# Mutations at the interface of a nanobody with a DUF7344 protein

An arginine on one helix of the target meets the nanobody's CDR3 loop through both a salt bridge and backbone hydrogen bonds. The target is a DUF7344 domain-containing protein from Halomicroarcula laminariae, possibly a single domain of it, and the binder is a 113-residue nanobody (VHH). All structures and binding effects described here are computed, not measured, and may be mistaken.

Target sequence: MTDQAIGYGPLFSVLAHPRRRALVVLLAIAPEGSLDLATAAHVLAVLEDGSGVSTKQVRNVRTSLKRSHQAPLQTADIVEYGTSRLERGPRFGAAVRAIAHAAEKPQTQQ

Starting nanobody: EVQLVESGGGVVQPGGSLRLSCVASRITKGLILVAWYRQTPGNQRDWLATILFGNITNYADSVKGRFTVSRDNAKNTVYLQMNSLRPEDTALYYCRDGIYDYWGQGTLVTVSS

Modelled complex:
């Protein structure tokens, strides 16, 4: 078995949440492989709710990035949380590949 | 609620071409990971093509060399260019946002002589 084949199961579980997938792809295009947490929250809020996003919506996303998403993403080694910045973790590349791989299967509409 | 909207389907003869379009219902919605699928009655939606970051693409063997996925960043639109169409390409075509799992309602492509 390859590391990629074995690693997809746990990564799929963590990446089941759309906000976590969105964060991974934002971090993938970030110029230095890092992203300011406040900036990430703002961009995610816009992606989810459109250009008229309120300050409250941005704050809610920022809080969730710390309280709901930090532990799963860090424990899976996908994203590293600093004081104010997000960095790519050791399994970041595998996470990007897992997101693309999931799309490349036959689908059923829910 | 956000939905994707496909367009560009229609009736063409074998060997013909069509270009399908996929846009988000909200103008600011990013299309960072988009995949195209097709479905015939009684079957799953078969994956055809994926575009990631606007330039990283992958294709199912059944369409490789005939279909091309692309993105126009200025219009926030993803396209599926379908060339050398065959009767077996007749299906309902869907785009999907692979980040947020949004789907369109589909656009019908019929290839018949």
């Amino acid at each position: 078995m390859t590391d990629q084949a074995i690693g997809y199961g746990p990564l799929f579980s963590v990446l089941a949440h759309p906000r976590r997938r969105a964060l991974v792809v934002l971090l993938a295009i970030a110029p230095e492989g890092s992203l300011d947490l406040a900036t990430a929250a703002h961009v995610l809020a816009v992606l989810e709710d459109g250009s008229g996003v309120s300050t409250k919506q941005v704050r809610n996303v920022r809080t969730s990035l710390k309280r709901s998403h930090q532990a799963p993403l860090q424990t899976a080694d996908i994203v590293e949380y600093g004081t104010s910045r997000l960095e790519r973790g050791p399994r970041f590349g595998a996470a990007v590949r897992a997101i693309a791989h999931a799309a490349e299967k036959p689908q059923t509409q829910q | 609620e956000v939905q994707l909207v496909e367009s560009g389907g229609g009736v063409v003869q074998p060997g013909g071409s069509l270009r399908l379009s996929c846009v988000a219902s909200r103008i600011t919605k990013g299309l960072i990971l988009v995949a195209w699928y097709r479905q015939t009655p009684g079957n799953q939606r078969d994956w055809l093509a994926t575009i990631l970051f606007g330039n990283i693409t992958n294709y199912a063997d059944s369409v490789k060399g005939r279909f091309t996925v692309s993105r126009d960043n200025a219009k926030n639109t993803v396209y599926l260019q379908m060339n050398s169409l065959r009767p077996e390409d007749t299906a309902l075509y869907y785009c999907r946002d692979g980040i947020y799992d949004y789907w369109g309602q589909g656009t019908l492509v019929t290839v018949s002589s």

Numbering runs sequentially along each chain and follows no antibody scheme. The arginine is target Arg21, which pairs with binder Asp101 and bonds to the backbone of binder Gly98 and Ile99. CDR1 lies near the target's Val46 to Ser51, where a helix ends in a loop. Phe53 of CDR2 rests on target Ala28 and Ile29, while the framework holds the target's tail from Ala103 to Gln109. Each round mutates the baseline, meaning the best design so far, and is compared with it.

## 1. I99E/D101Y

This pair of CDR3 mutations is computed to be strongly unfavorable. In the baseline, binder Ile99 lies against target Ala22 and Val25, and binder Asp101 forms the salt bridge with Arg21. The variant has no reliable predicted pose. It brings a charge to a nonpolar patch and takes away the arginine's charged partner, and either could be responsible. The starting design remains the baseline.

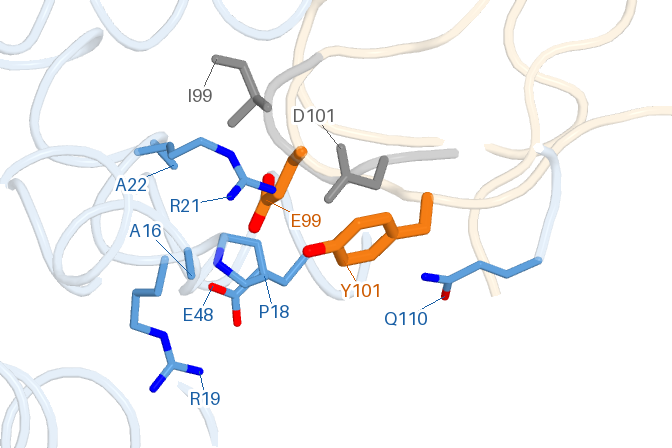
I99E/D101Y laid onto the earlier pose near target Arg21, Ala22 and Glu48, with old side chains gray, new ones orange and target residues blue. In every panel, a dashed line is a polar contact in that particular model; the text counts only contacts that most of the models share.

## 2. G30R/G98L

With G30R in CDR1 and G98L in CDR3, the nanobody is more likely to bind, by the model. Position 30 has no lasting target contact as glycine or arginine. Leu98 keeps the backbone hydrogen bond to target Arg21 and adds nonpolar contact with target Ala103. Binder Leu33 shifts from target Ile99 to Val25, and binder Asn58 stops packing against target Glu104. The leucine's new contact is a plausible cause, but neither mutation is tested alone. Both are carried forward.

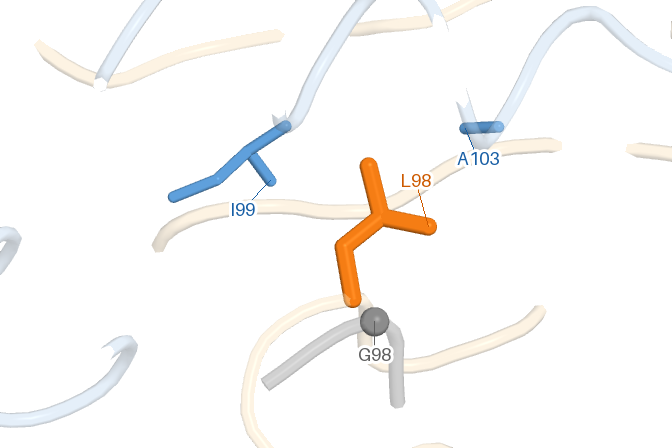
G98L beside target Ile99 and Ala103.

## 3. D101L

D101L makes binding far less likely in the model. Leucine is close to aspartate in size but has no charge to offer target Arg21, and no dependable pose emerges. This suggests that the salt bridge helps hold CDR3 in place, and that losing it could alone account for round 1. Asp101 stays.

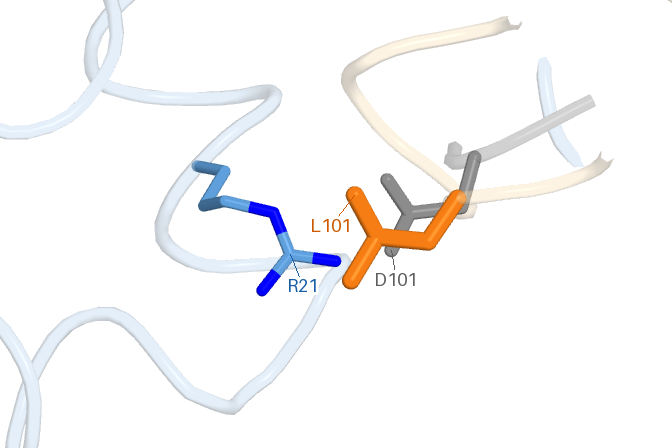
D101L next to target Arg21.

## 4. T28D

The CDR1 mutation T28D is computed to be favorable. Binder Thr28 rests against target Val46 and Ser51, whereas Asp28 hydrogen-bonds to the backbone of Ser51. Loops often leave backbone NH groups exposed, and a short carboxylate is a good acceptor for them, which may explain why the exchange pays off. Asp28 joins the baseline.

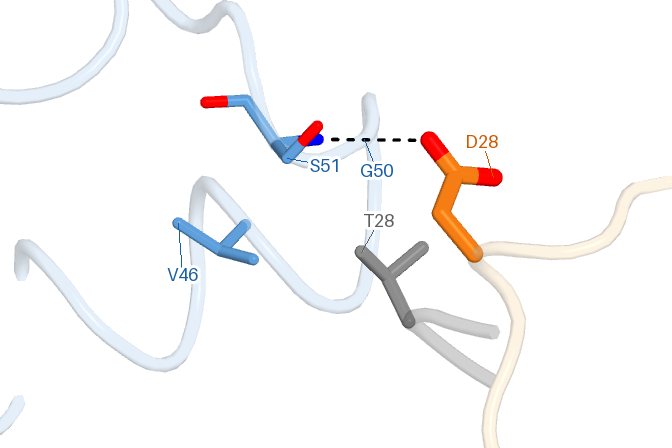
T28D with target Val46, Gly50 and Ser51.

## 5. D101G

The computed effect of D101G is highly unfavorable. The salt bridge to target Arg21 disappears, and glycine makes no stable contact in its place. Farther away, binder Leu33 loses target Val25 and binder Phe53 loses target Val96. Since both leucine and glycine fare badly here, the missing charge is a likelier explanation than side-chain size. The baseline is unchanged.

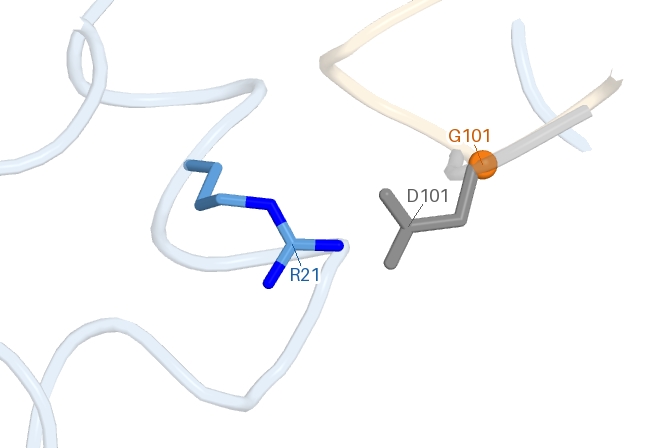
D101G and target Arg21.

## 6. K29Y

By the model, K29Y makes the nanobody more likely to bind. In CDR1, Lys29 hydrogen-bonds to the backbone of target Leu47 and Glu48, while Tyr29 instead lays its ring against Leu47. Binder Arg26 gains hydrogen bonds to the backbone of target Val46 and Leu47 and contact with Gly50, although binder Tyr100 leaves Leu47. The loop appears to divide the work better, with tyrosine covering the leucine and arginine serving the backbone. Tyr29 is kept.

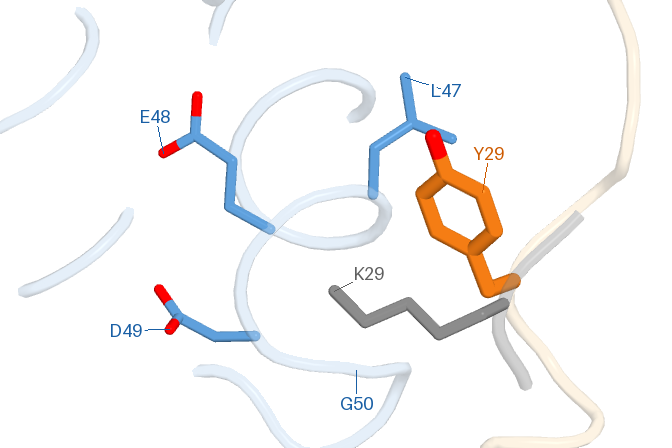
K29Y alongside target Leu47, Glu48, Asp49 and Gly50.

## 7. R26G

Replacing Arg26 of CDR1 with glycine is computed to be unfavorable. The arginine hydrogen-bonds to the backbone of target Val46, Leu47 and Glu48 and lies against Gly50, and glycine retains none of this. Binder Asp28 also loses its bond to the backbone of target Ser51, and binder Gln44 loses contact with target Thr108. Carbonyls at a helix's C-terminal end lack their usual helical partners, so the arginine probably acts as a cap. It stays in the baseline.

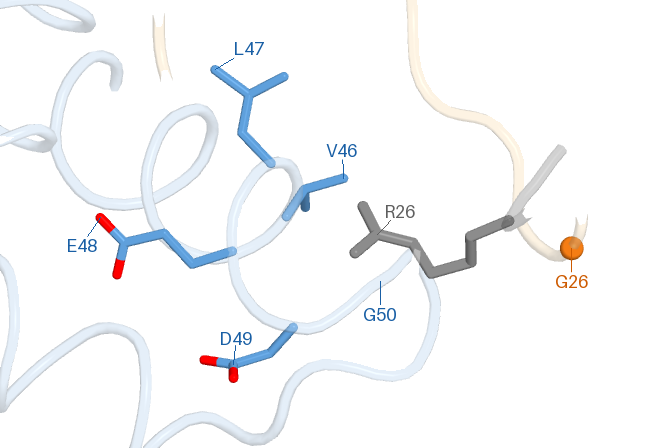
R26G at the target segment from Val46 to Gly50.

## 8. L98D

The L98D variant is much less likely to bind, according to the model. Binder Leu98 sits against target Ala103, and with aspartate there the complex cannot be placed with confidence. A carboxylate on this nonpolar surface would presumably shed water without finding a partner, even though target Arg21 is close enough to reach the residue's backbone. Leu98 is retained.

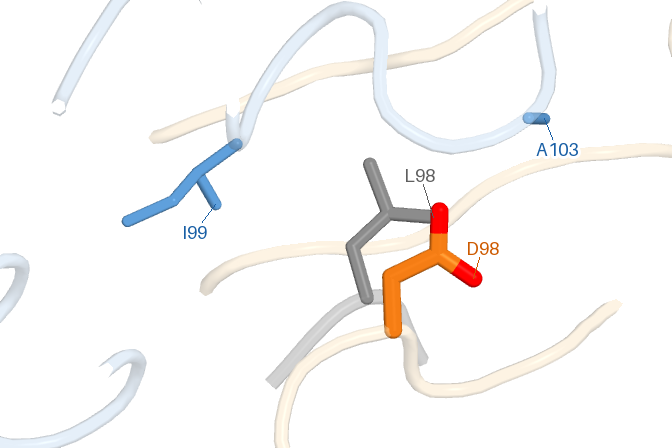
L98D near target Ile99 and Ala103.

## 9. I99L

I99L is computed to be about neutral. Like isoleucine, binder Leu99 bonds to target Arg21 through its backbone and covers Ala22 and Val25. Binder Tyr100 regains contact with target Leu47, to no evident benefit. The patch seems to accept either branching pattern in an aliphatic side chain of this size. The baseline keeps Ile99.

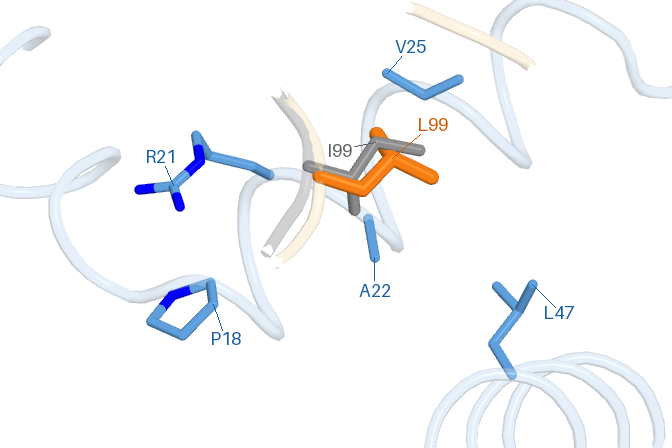
I99L among target Pro18, Arg21, Ala22, Val25 and Leu47.

## 10. Y100W

The model makes binding less likely with Y100W in CDR3. Tyr100 lies against target Pro18, Ala22 and Glu48 and also hydrogen-bonds to Glu48. Tryptophan touches the same residues but does not form that bond. The tyrosine hydroxyl therefore appears to supply something that a larger ring cannot replace, and Tyr100 remains.

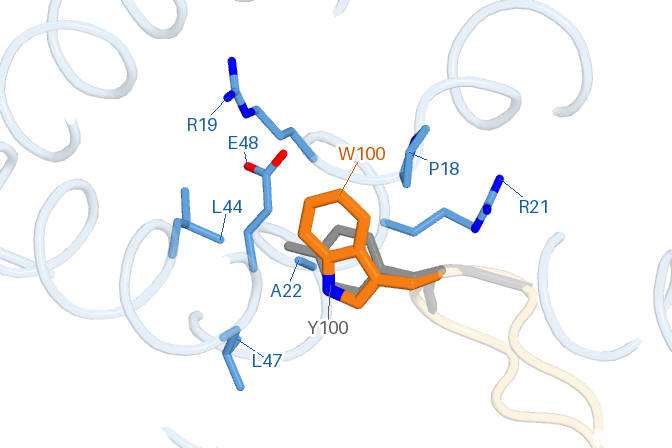
Y100W with target Pro18, Ala22 and Glu48.

## 11. L98P

With L98P, the computed likelihood of binding is essentially unchanged. Pro98 preserves both the contact with target Ala103 and the backbone hydrogen bond to Arg21, and binder Ile99 now also packs against Arg21. Proline has no backbone NH, so the bond evidently uses the carbonyl. A compact nonpolar side chain seems sufficient here, but it brings no gain and the baseline keeps leucine.

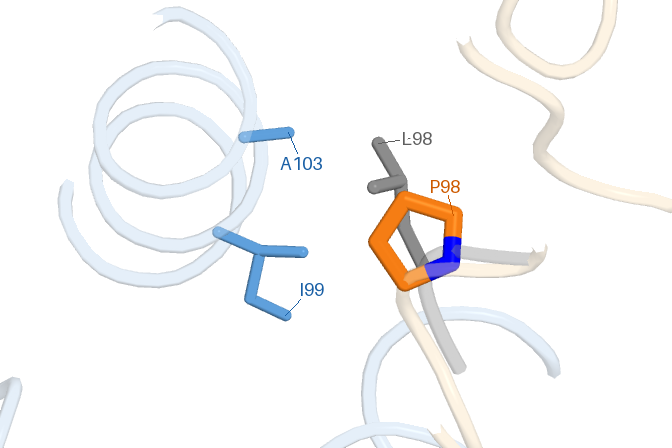
L98P facing target Ile99 and Ala103.

## 12. L98F/Y100I

Together, L98F and Y100I are computed to be very unfavorable. No trustworthy pose remains to compare with the baseline, where Leu98 meets target Ala103 and Tyr100 spans target Pro18, Ala22 and Glu48. Phenylalanine may be too bulky for the first site, while isoleucine lacks both the ring and the hydroxyl used at the second. Their effects cannot be separated, and neither is adopted.

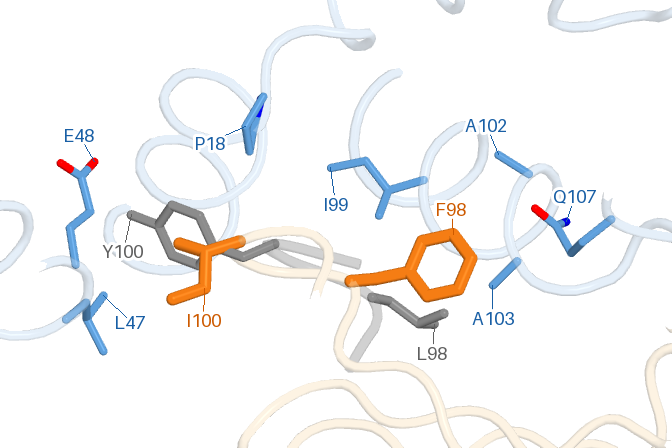
L98F/Y100I with target Pro18, Leu47, Glu48, Ile99 and Ala103.

## 13. I99W

I99W leaves the nanobody far less likely to bind, by the model. Isoleucine fits against target Ala22 and Val25, but the tryptophan variant yields no convincing pose. Given that leucine is tolerated, the likely problem is bulk: an indole could push CDR3 off the helix and disturb the backbone bonds to Arg21. Ile99 stays.

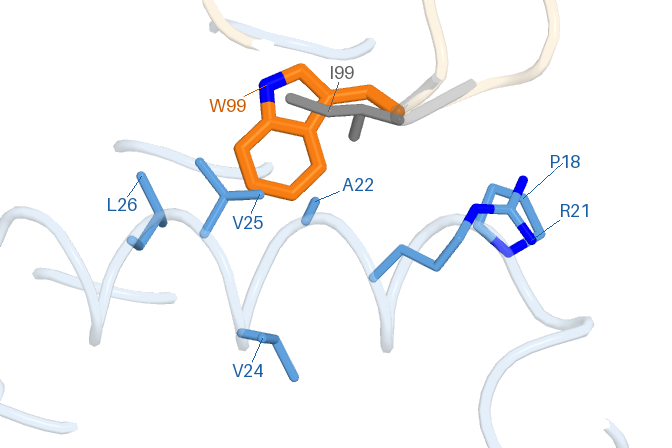
I99W laid onto the earlier pose, near target Arg21, Ala22 and Val25.

## 14. Y100D

A large unfavorable effect is computed for Y100D. The tyrosine's contacts with target Pro18, Ala22 and Glu48 vanish, and the nanobody takes a different pose in which Asp100 forms a salt bridge with target Arg97. In the original pose, aspartate would offer no ring and would probably be repelled by Glu48. The new salt bridge does not make up for the change, and the baseline stands.

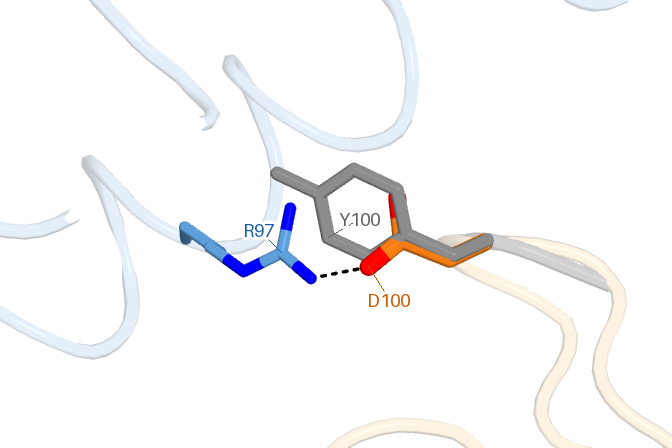
Y100D and target Arg97, with the old binder laid onto the new pose.

## 15. D28N/Y100D

Combining D28N with Y100D likewise gives a design that the model finds much less likely to bind. The pose again changes, with binder Asp100 paired to target Arg97. Binder Asp28 bonds to both the backbone and side chain of target Ser51 in the baseline, but Asn28 has no persistent contact. Y100D alone produces a similar result, so little can be concluded about the asparagine. Neither mutation is kept.

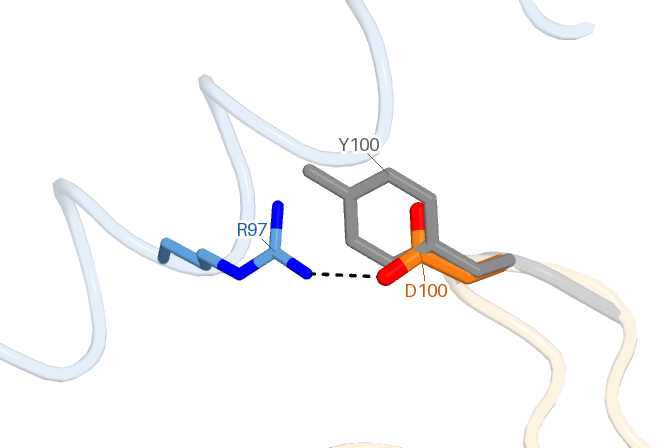
Y100D from the double mutant beside target Arg97, with the old binder laid onto the new pose.

## 16. D28N/Y29F

The CDR1 pair D28N/Y29F is computed to be unfavorable. Asn28 rests on target Gly50 and lacks the aspartate's hydrogen bonds to Ser51, while Phe29 only grazes the Leu47 that tyrosine covers. Binder Tyr100 picks up contact with target Leu47 but loses its hydrogen bond to Glu48. Removing a charge and a hydroxyl thus seems to loosen the fit, although each mutation's share is unknown. Asp28 and Tyr29 remain.

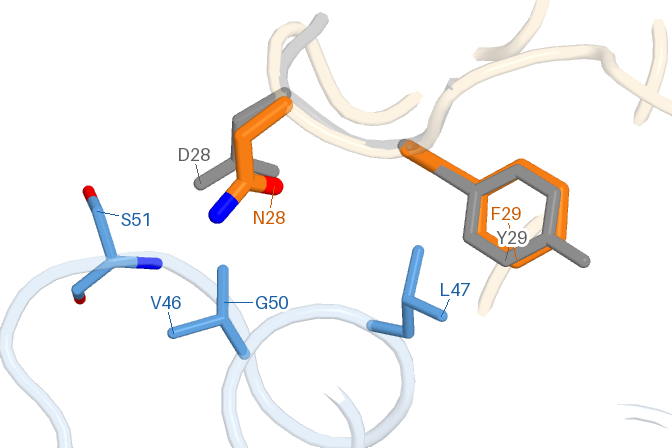
D28N/Y29F with target Val46, Leu47, Gly50 and Ser51.

## What the target wants from a binder

The best design is the baseline reached in round 6, carrying T28D/K29Y/G30R/G98L. By the model, it is far more likely to bind than the starting nanobody, and its interface is predicted with confidence.

Final nanobody: EVQLVESGGGVVQPGGSLRLSCVASRIDYRLILVAWYRQTPGNQRDWLATILFGNITNYADSVKGRFTVSRDNAKNTVYLQMNSLRPEDTALYYCRDLIYDYWGQGTLVTVSS

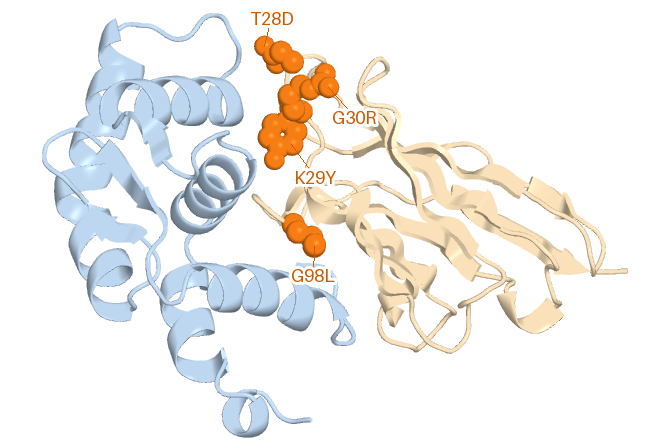
The whole final complex, with the target pale blue, the binder pale orange and side chains that differ from the start as orange spheres.

In CDR3, the predictions favor aspartate at 101 to pair with target Arg21, which also bonds to the backbone of binder residues 98 and 99. They favor leucine or proline at 98 against target Ala103, isoleucine or leucine at 99 against target Ala22 and Val25, and tyrosine at 100 to cover target Pro18 and bond to Glu48.

In CDR1, they favor arginine at 26 for the target's exposed helix end, aspartate at 28 for target Ser51 and tyrosine at 29 for target Leu47. Binder Arg30 has no demonstrated role. Binder Phe53 and the framework residues holding the target's tail, including Tyr37, Arg45 and Trp47, contribute contacts but are never varied.

The changes to avoid, on these predictions, are removing the charge at 101, putting aspartate at 98 or 100, enlarging 99 or 100 to tryptophan, and stripping the side chain from Arg26.